Student: Which surface of the target, a bacterial ATPase, does this nanobody cover?

Tutor: A largely hydrophobic face formed by the N-terminal strand, neighbouring strands and loops, and helices including one near the C-terminus. The structures and outcomes here all come from prediction, and no binding has been measured.

Student: Here is the target: MEKIYIIGDIHTVSVFRLSGVEGVVSTADNALSKLEEIIVKRDAGIVLMTNDLAADLQARIREINLSMPSPVVIEIPAIDDTGGFRKSAMNYISEALGISL

And the starting nanobody: EVQLVESGGGLVQAGGSLRLSCAASGRTSGIGMMGWFRQAPGKERTFVARIIGSGGITYYADSVKGRFTISRDNAKNTVYLQMNSLKPEDTAIYYCAAYQLLEGGSLKHYWGQGTQVTVSS

Modelled complex:
């Protein structure tokens, strides 16, 4: 059984940690390093990354997604409070995978 | 639990075509990604193709791009790999894979038993 990781800002990570997803707080400057740390653990099935952190890592993300059985790196928008919506982390993961709840 | 059963492998001459199928059965709710990997004799299992979601976002290894096409029939929980312009280098056991999202935010990864594809020159 593999883990789901989230790499994002502190707000996004905090929401996902409440749902049992492994949280990794990062900035754009260290996002690559954090992604590589997860890869070497070899326990990730999915790595979620917020769009802003993934923006400069597209070549590496493509390489991972095309060469490895796991993890699969999936971009998501960062979670904010401005909309008043409180989706569960499972809903965000389901939307990223394109499956209906 | 989910069972994956591959079919469609066989012996084919170089330049020929094969279509692989992988049917998922059992408790298939939550399967968001399916794909194909292959293992040549004495080598590690390598990625071939992946399809994500019901909308059909697809990825291909560079070695098969333009020759192989992955597709999915969501009503049948079946993924296909159409393999055209086959080369002896494509000889391998082809494995179907699926990822199932579970309640509680974890993933279960399933492998089929594999189907042999042999491309003779």
């Amino acid at each position: 059984m593999e883990k789901i990781y989230i790499i994002g800002d502190i707000h996004t990570v905090s929401v996902f940690r409440l749902s049992g997803v492994e949280g990794v707080v990062s900035t754009a400057d260290n996002a690559l390093s954090k992604l590589e740390e997860i890869i070497v653990k070899r326990d990730a099935g999915i790595v979620l990354m917020t769009n802003d952190l993934a923006a400069d890592l597209q070549a590496r993300i493509r390489e991972i997604n095309l060469s490895m059985p796991s993890p699969v790196v999936i971009e998501i928008p960062a979670i904010d409070d401005t909309g008043g919506f409180r989706k569960s982390a499972m809903n965000y993961i389901s939307e990223a995978l394109g499956i209906s709840l | 639990e989910v069972q994956l059963v591959e079919s469609g492998g066989g012996l084919v001459q170089a330049g020929g075509s094969l279509r692989l199928s992988c049917a998922a059965s059992g408790r298939t709710s939550g399967i968001g990604m399916m794909g194909w990997f292959r293992q040549a004799p004495g080598k590690e299992r390598t990625f071939v193709a992946r399809i994500i979601g019901s909308g059909g976002i697809t990825y291909y290894a560079d070695s098969v791009k333009g020759r192989f096409t992955i597709s999915r029939d969501n009503a049948k929980n079946t993924v296909y790999l159409q393999m055209n312009s086959l080369k002896p280098e494509d000889t391998a056991i082809y494995y179907c894979a699926a990822y199932q999202l579970l309640e509680g935010g974890s993933l279960k990864h399933y492998w089929g038993q594999g189907t042999q594809v042999t491309v003779s020159s």

Numbering runs sequentially along each chain, without an antibody scheme. Each variant is compared with the template, the best design so far. What does the replacement H109N in CDR3 do?

Tutor: Predicted affinity hardly moves. Histidine only grazes target E2 and P69, and asparagine grazes E2 alone, so little seems to be at stake.

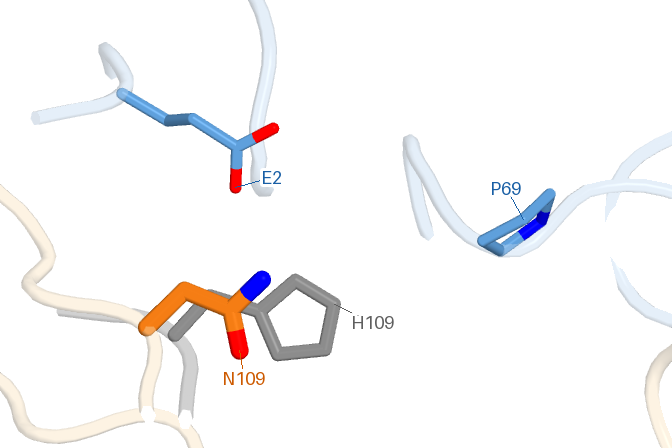
H109N beside target E2 and P69, with the old side chain gray, the new one orange and target residues blue. The close-ups each come from a single predicted structure, whose polar contacts are dashed; only those that persist from model to model count as bonds in the text.

Student: What about I52T and Y59R in CDR2, with S106K in CDR3?

Tutor: Predicted binding is weaker. The original residues rest against target L97, L66 and M1 respectively, and the variant cannot be placed reliably. Polar or charged groups may suit those greasy partners poorly, but no single replacement can be blamed.

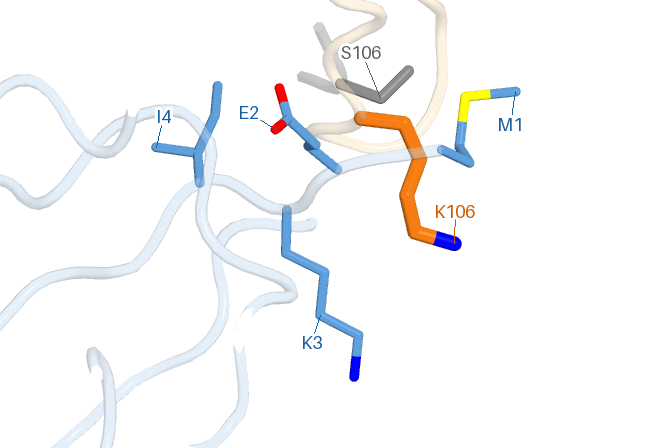
S106K with target M1, E2, K3 and I4.

Student: And L101Y in CDR3?

Tutor: It comes out about level. Leucine sits among target M90, I93, L97 and I99. Tyrosine keeps the last two and reaches I46, while binder G53 loses its backbone hydrogen bond to target L97. The changes may roughly cancel.

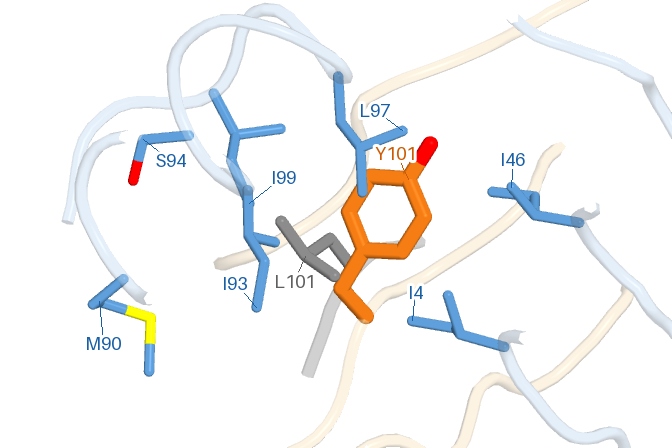
L101Y with target I4, I46, M90, I93, L97 and I99.

Student: How do G32D in CDR1 and S54N and Y59N in CDR2 fare?

Tutor: Predicted affinity falls, and the binding geometry is uncertain. Binder G32 lies close to target L97 and I99, S54 skims G98, and Y59 leans on L66. A charge beside hydrophobic residues or the loss of the aromatic ring could each be costly.

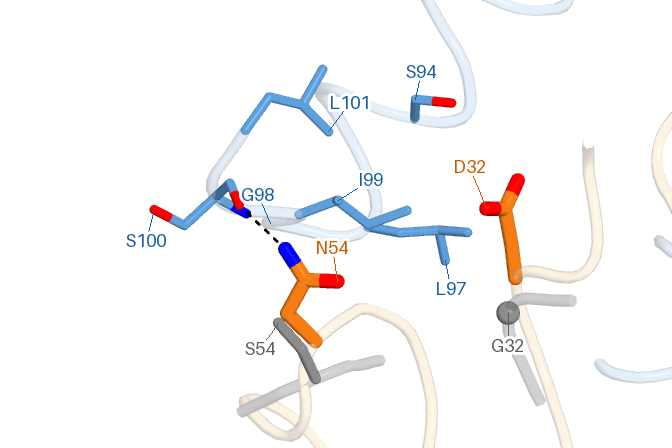
G32D and S54N near target L97, G98 and I99.

Student: What happens with L101K?

Tutor: The modelled interaction gets weaker, with no trustworthy structure to inspect. The hydrophobic cluster around target M90, I93, L97 and I99 probably cannot compensate for burying a lysine's charge.

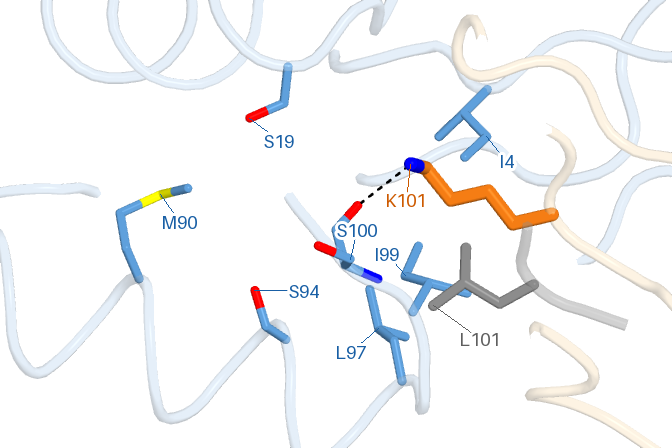
L101K with target I4, M90, L97 and I99.

Student: And G53P in CDR2?

Tutor: It is predicted to weaken binding. Glycine makes a backbone hydrogen bond with target L97. Proline lacks an amide hydrogen and restricts the backbone, either of which might disrupt that pairing, though the variant's placement is too uncertain to tell.

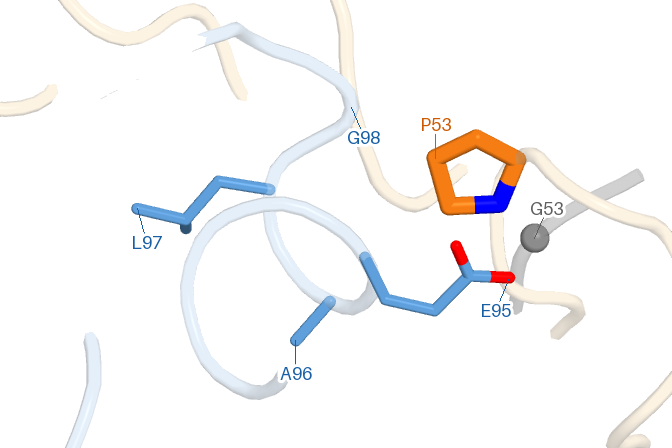
G53P beside target E95, A96, L97 and G98.

Student: What does L107Y in CDR3 do?

Tutor: It comes out behind in the prediction. Leucine nestles against target I4, G45 and I46 while its backbone hydrogen-bonds with E2. No dependable arrangement emerges for tyrosine, whose ring may be too large for the space.

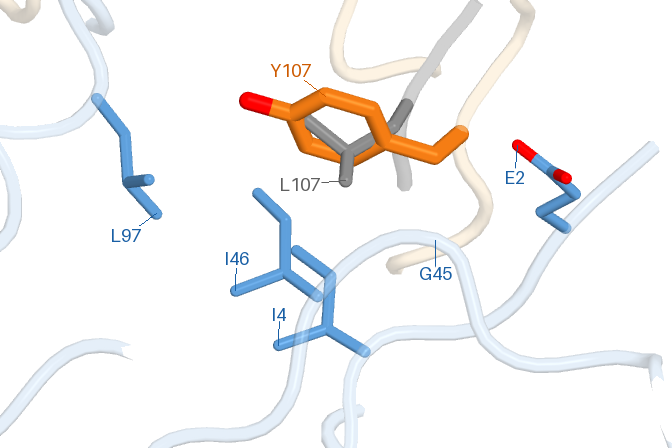
L107Y with target E2, I4, G45 and I46.

Student: How about G30V in CDR1, with G104V and G105R in CDR3?

Tutor: Predicted binding is essentially unchanged, so the template stays. All three glycines make only glancing contact, as does V30. V104 meets target M90, and R105 lies against G20 and V21 with a backbone hydrogen bond to I4. Binder L101 loses target L97, but the contacts don't clearly explain why the additions bring nothing.

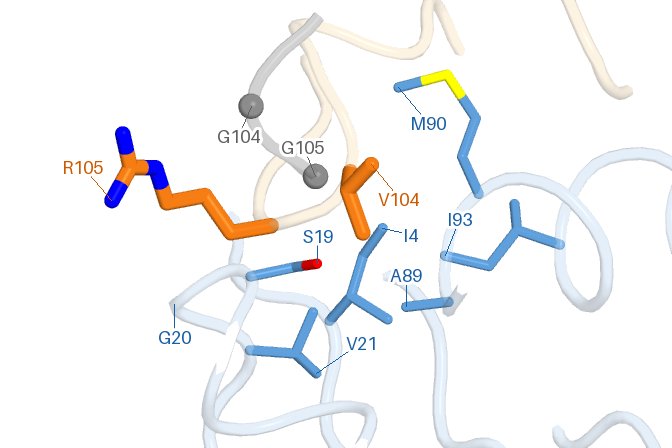
G105R and G104V with target I4, G20, V21 and M90.

Student: And G32A and M33I in CDR1, with G105Y?

Tutor: Predicted affinity rises, and this variant becomes the template. Where G105 only brushes the target, tyrosine spreads over S19, V21, A89, M90 and I93 and hydrogen-bonds to the M90 backbone. A32 makes firmer contact with target L97 and I99, while I33 keeps methionine's contacts with I46 and V72 but gives up L97. Fuller hydrophobic coverage is a plausible cause, though the three share the credit.

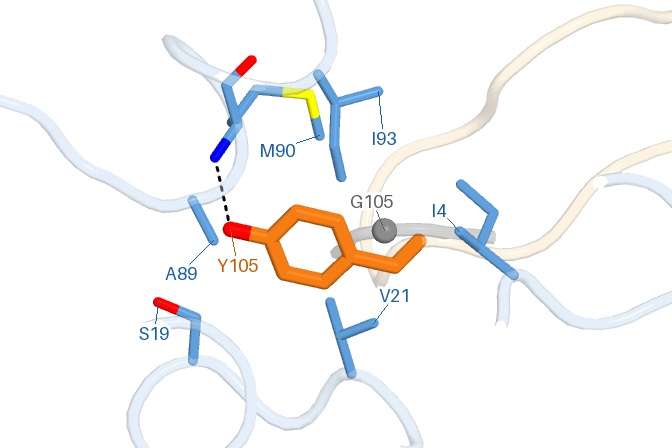
G105Y with target S19, V21, A89, M90 and I93.

Student: What do I31L and I33Q in CDR1 do together with S54T?

Tutor: The modelled interaction gets weaker. Either residue at binder position 31 just brushes target I99. Glutamine loses isoleucine's close fit against target I46 and V72, and threonine loses the hydrogen bonds that S54 now makes to the target G98 backbone. Either loss could matter.

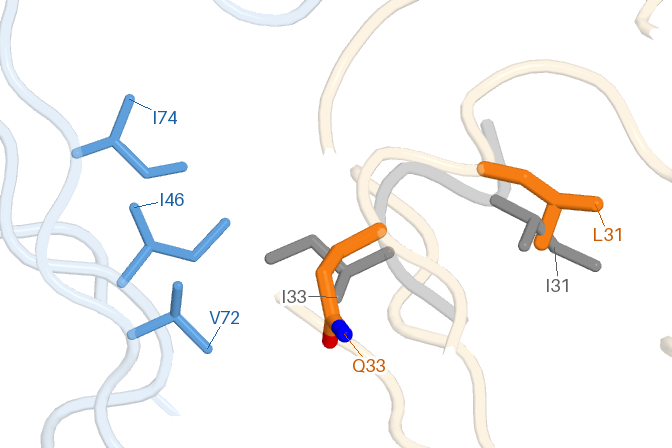
I33Q and I31L with target I46, V72 and I74.

Student: And S106L?

Tutor: Predicted binding is stronger, so leucine joins the template. Both residues only skim target M1 and E2, so the contacts don't explain the gain.

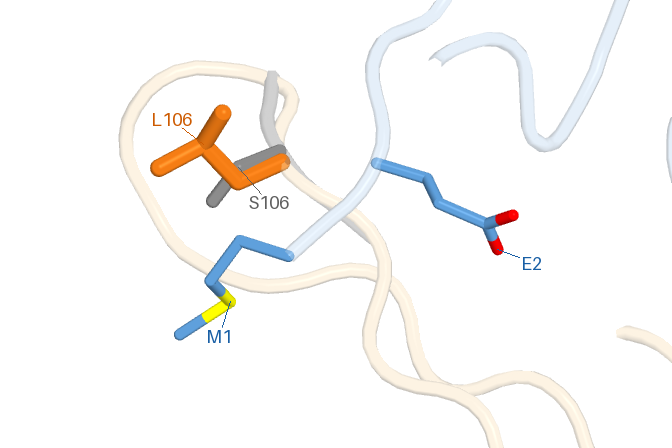
S106L beside target M1 and E2.

Student: What about L101N?

Tutor: Predicted affinity falls. In this template, binder L101 rests against target I4 and the target's own L101. Asparagine trades those contacts for a hydrogen bond to the target L97 backbone, and binder A32 and I52 lose contacts too. As with lysine, a polar group seems ill suited to this greasy spot.

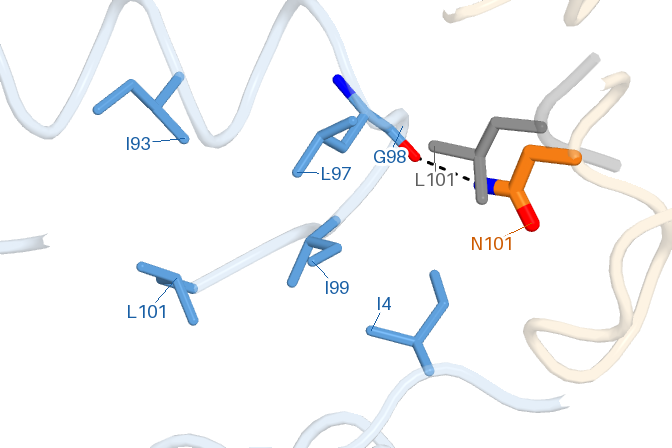
L101N with target I4, L97, I99 and L101.

Student: How do I52L, L101Y and L106Y fare together?

Tutor: They come out behind in the prediction. L52 keeps target I74 but loses L97. Y101 adds contact with target I99, and Y106 settles against M1 and K3, while binder L107 loses its packing against E2. The losses may outweigh the additions, but the cause isn't isolated.

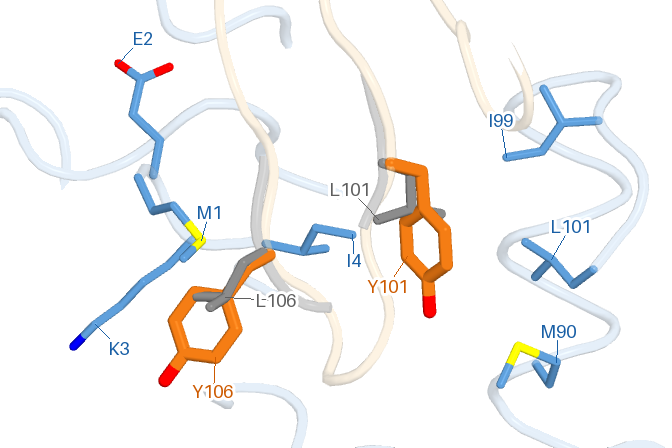
L101Y and L106Y with target M1, K3, I4, I99 and L101.

Student: What does Y99K in CDR3 do?

Tutor: Predicted affinity rises sharply, giving a new template. Tyrosine hydrogen-bonds to target E2 and S70 and lies against G45, S70 and V72. Lysine gives up V72 but keeps the G45 and S70 contacts, hydrogen-bonds to the P69 backbone and forms a salt bridge with E2. A positive charge probably suits this cluster of oxygen atoms better than a hydroxyl does.

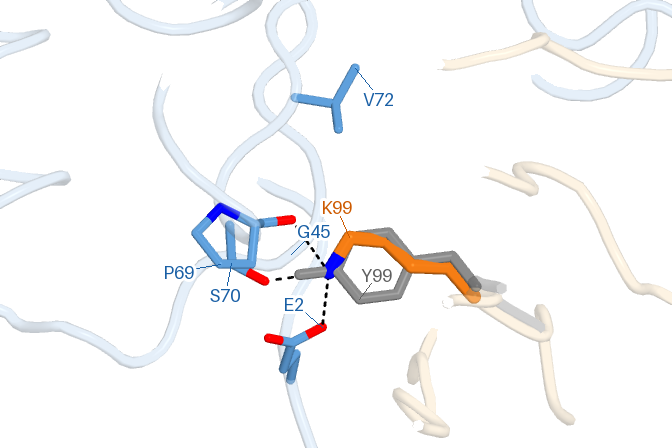
Y99K with target E2, G45, P69, S70 and V72.

Student: And L106V?

Tutor: The modelled interaction stays much the same, and leucine is kept. Valine likewise only grazes target M1 and E2, so the exact shape seems to matter little between these two.

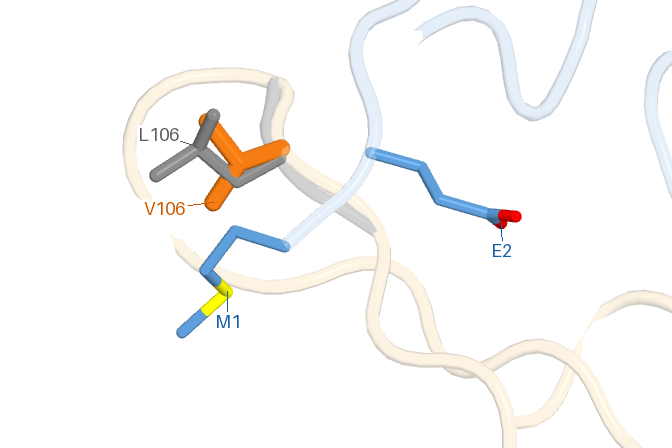
L106V beside target M1 and E2.

Student: What does L101Y do on this template?

Tutor: Predicted binding shows no real change. Leucine now touches the target only lightly, whereas tyrosine presses against target I4, I99 and L101. However, binder I52 loses target L97 and binder S54 loses its hydrogen bonds to G98, which may offset the gain.

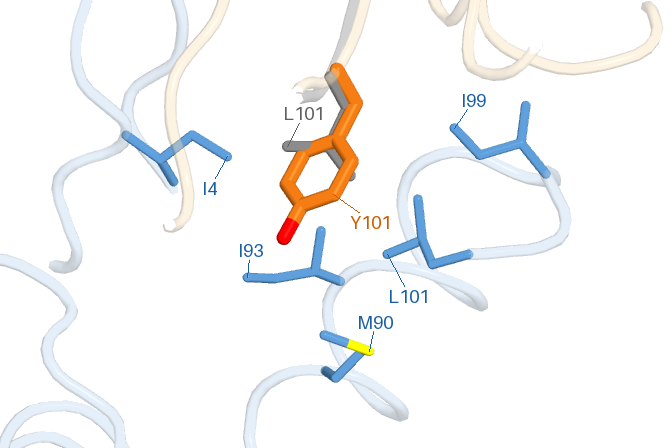
L101Y with target I4, M90, I93, I99 and L101.

Student: Which design is best overall?

Tutor: The one carrying G32A, M33I, Y99K, G105Y and S106L. Its predicted binding is far stronger than that of the starting nanobody, and its interface is modelled with confidence.

Its sequence is: EVQLVESGGGLVQAGGSLRLSCAASGRTSGIAIMGWFRQAPGKERTFVARIIGSGGITYYADSVKGRFTISRDNAKNTVYLQMNSLKPEDTAIYYCAAKQLLEGYLLKHYWGQGTQVTVSS

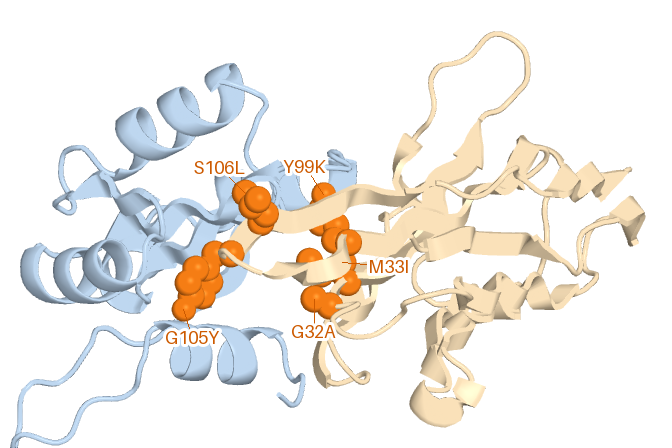
The final complex, with the target pale blue, the binder pale orange and side chains that differ from the start as orange spheres.

Student: So what does this target want from a binder?

Tutor: The predictions favor broad hydrophobic coverage, with charge where it has a partner. The clearest case is lysine at binder position 99, facing target E2. They favor leucine at 107 against target I4 and I46, and leucine or valine at 106. Leucine or tyrosine serves at 101. Tyrosine at 105 over target V21, M90 and I93, alanine at 32 and isoleucine at 33 are supported as a group.

In CDR2, the best design keeps I52 against target L97, G53 and S54 bonded to the backbone of L97 and G98, R50 bonded to that of N65 and M68, and Y59 against L66. Framework F37, F47 and W111 cover target L66 to P69, and binder D62 pairs with target R62, although R50 and these framework residues are never varied.

The predictions disfavor lysine or asparagine at binder position 101, proline at 53 and tyrosine at 107. Polar replacements at 32, 33, 52 and 59 are also suspect, but they appear only in combinations.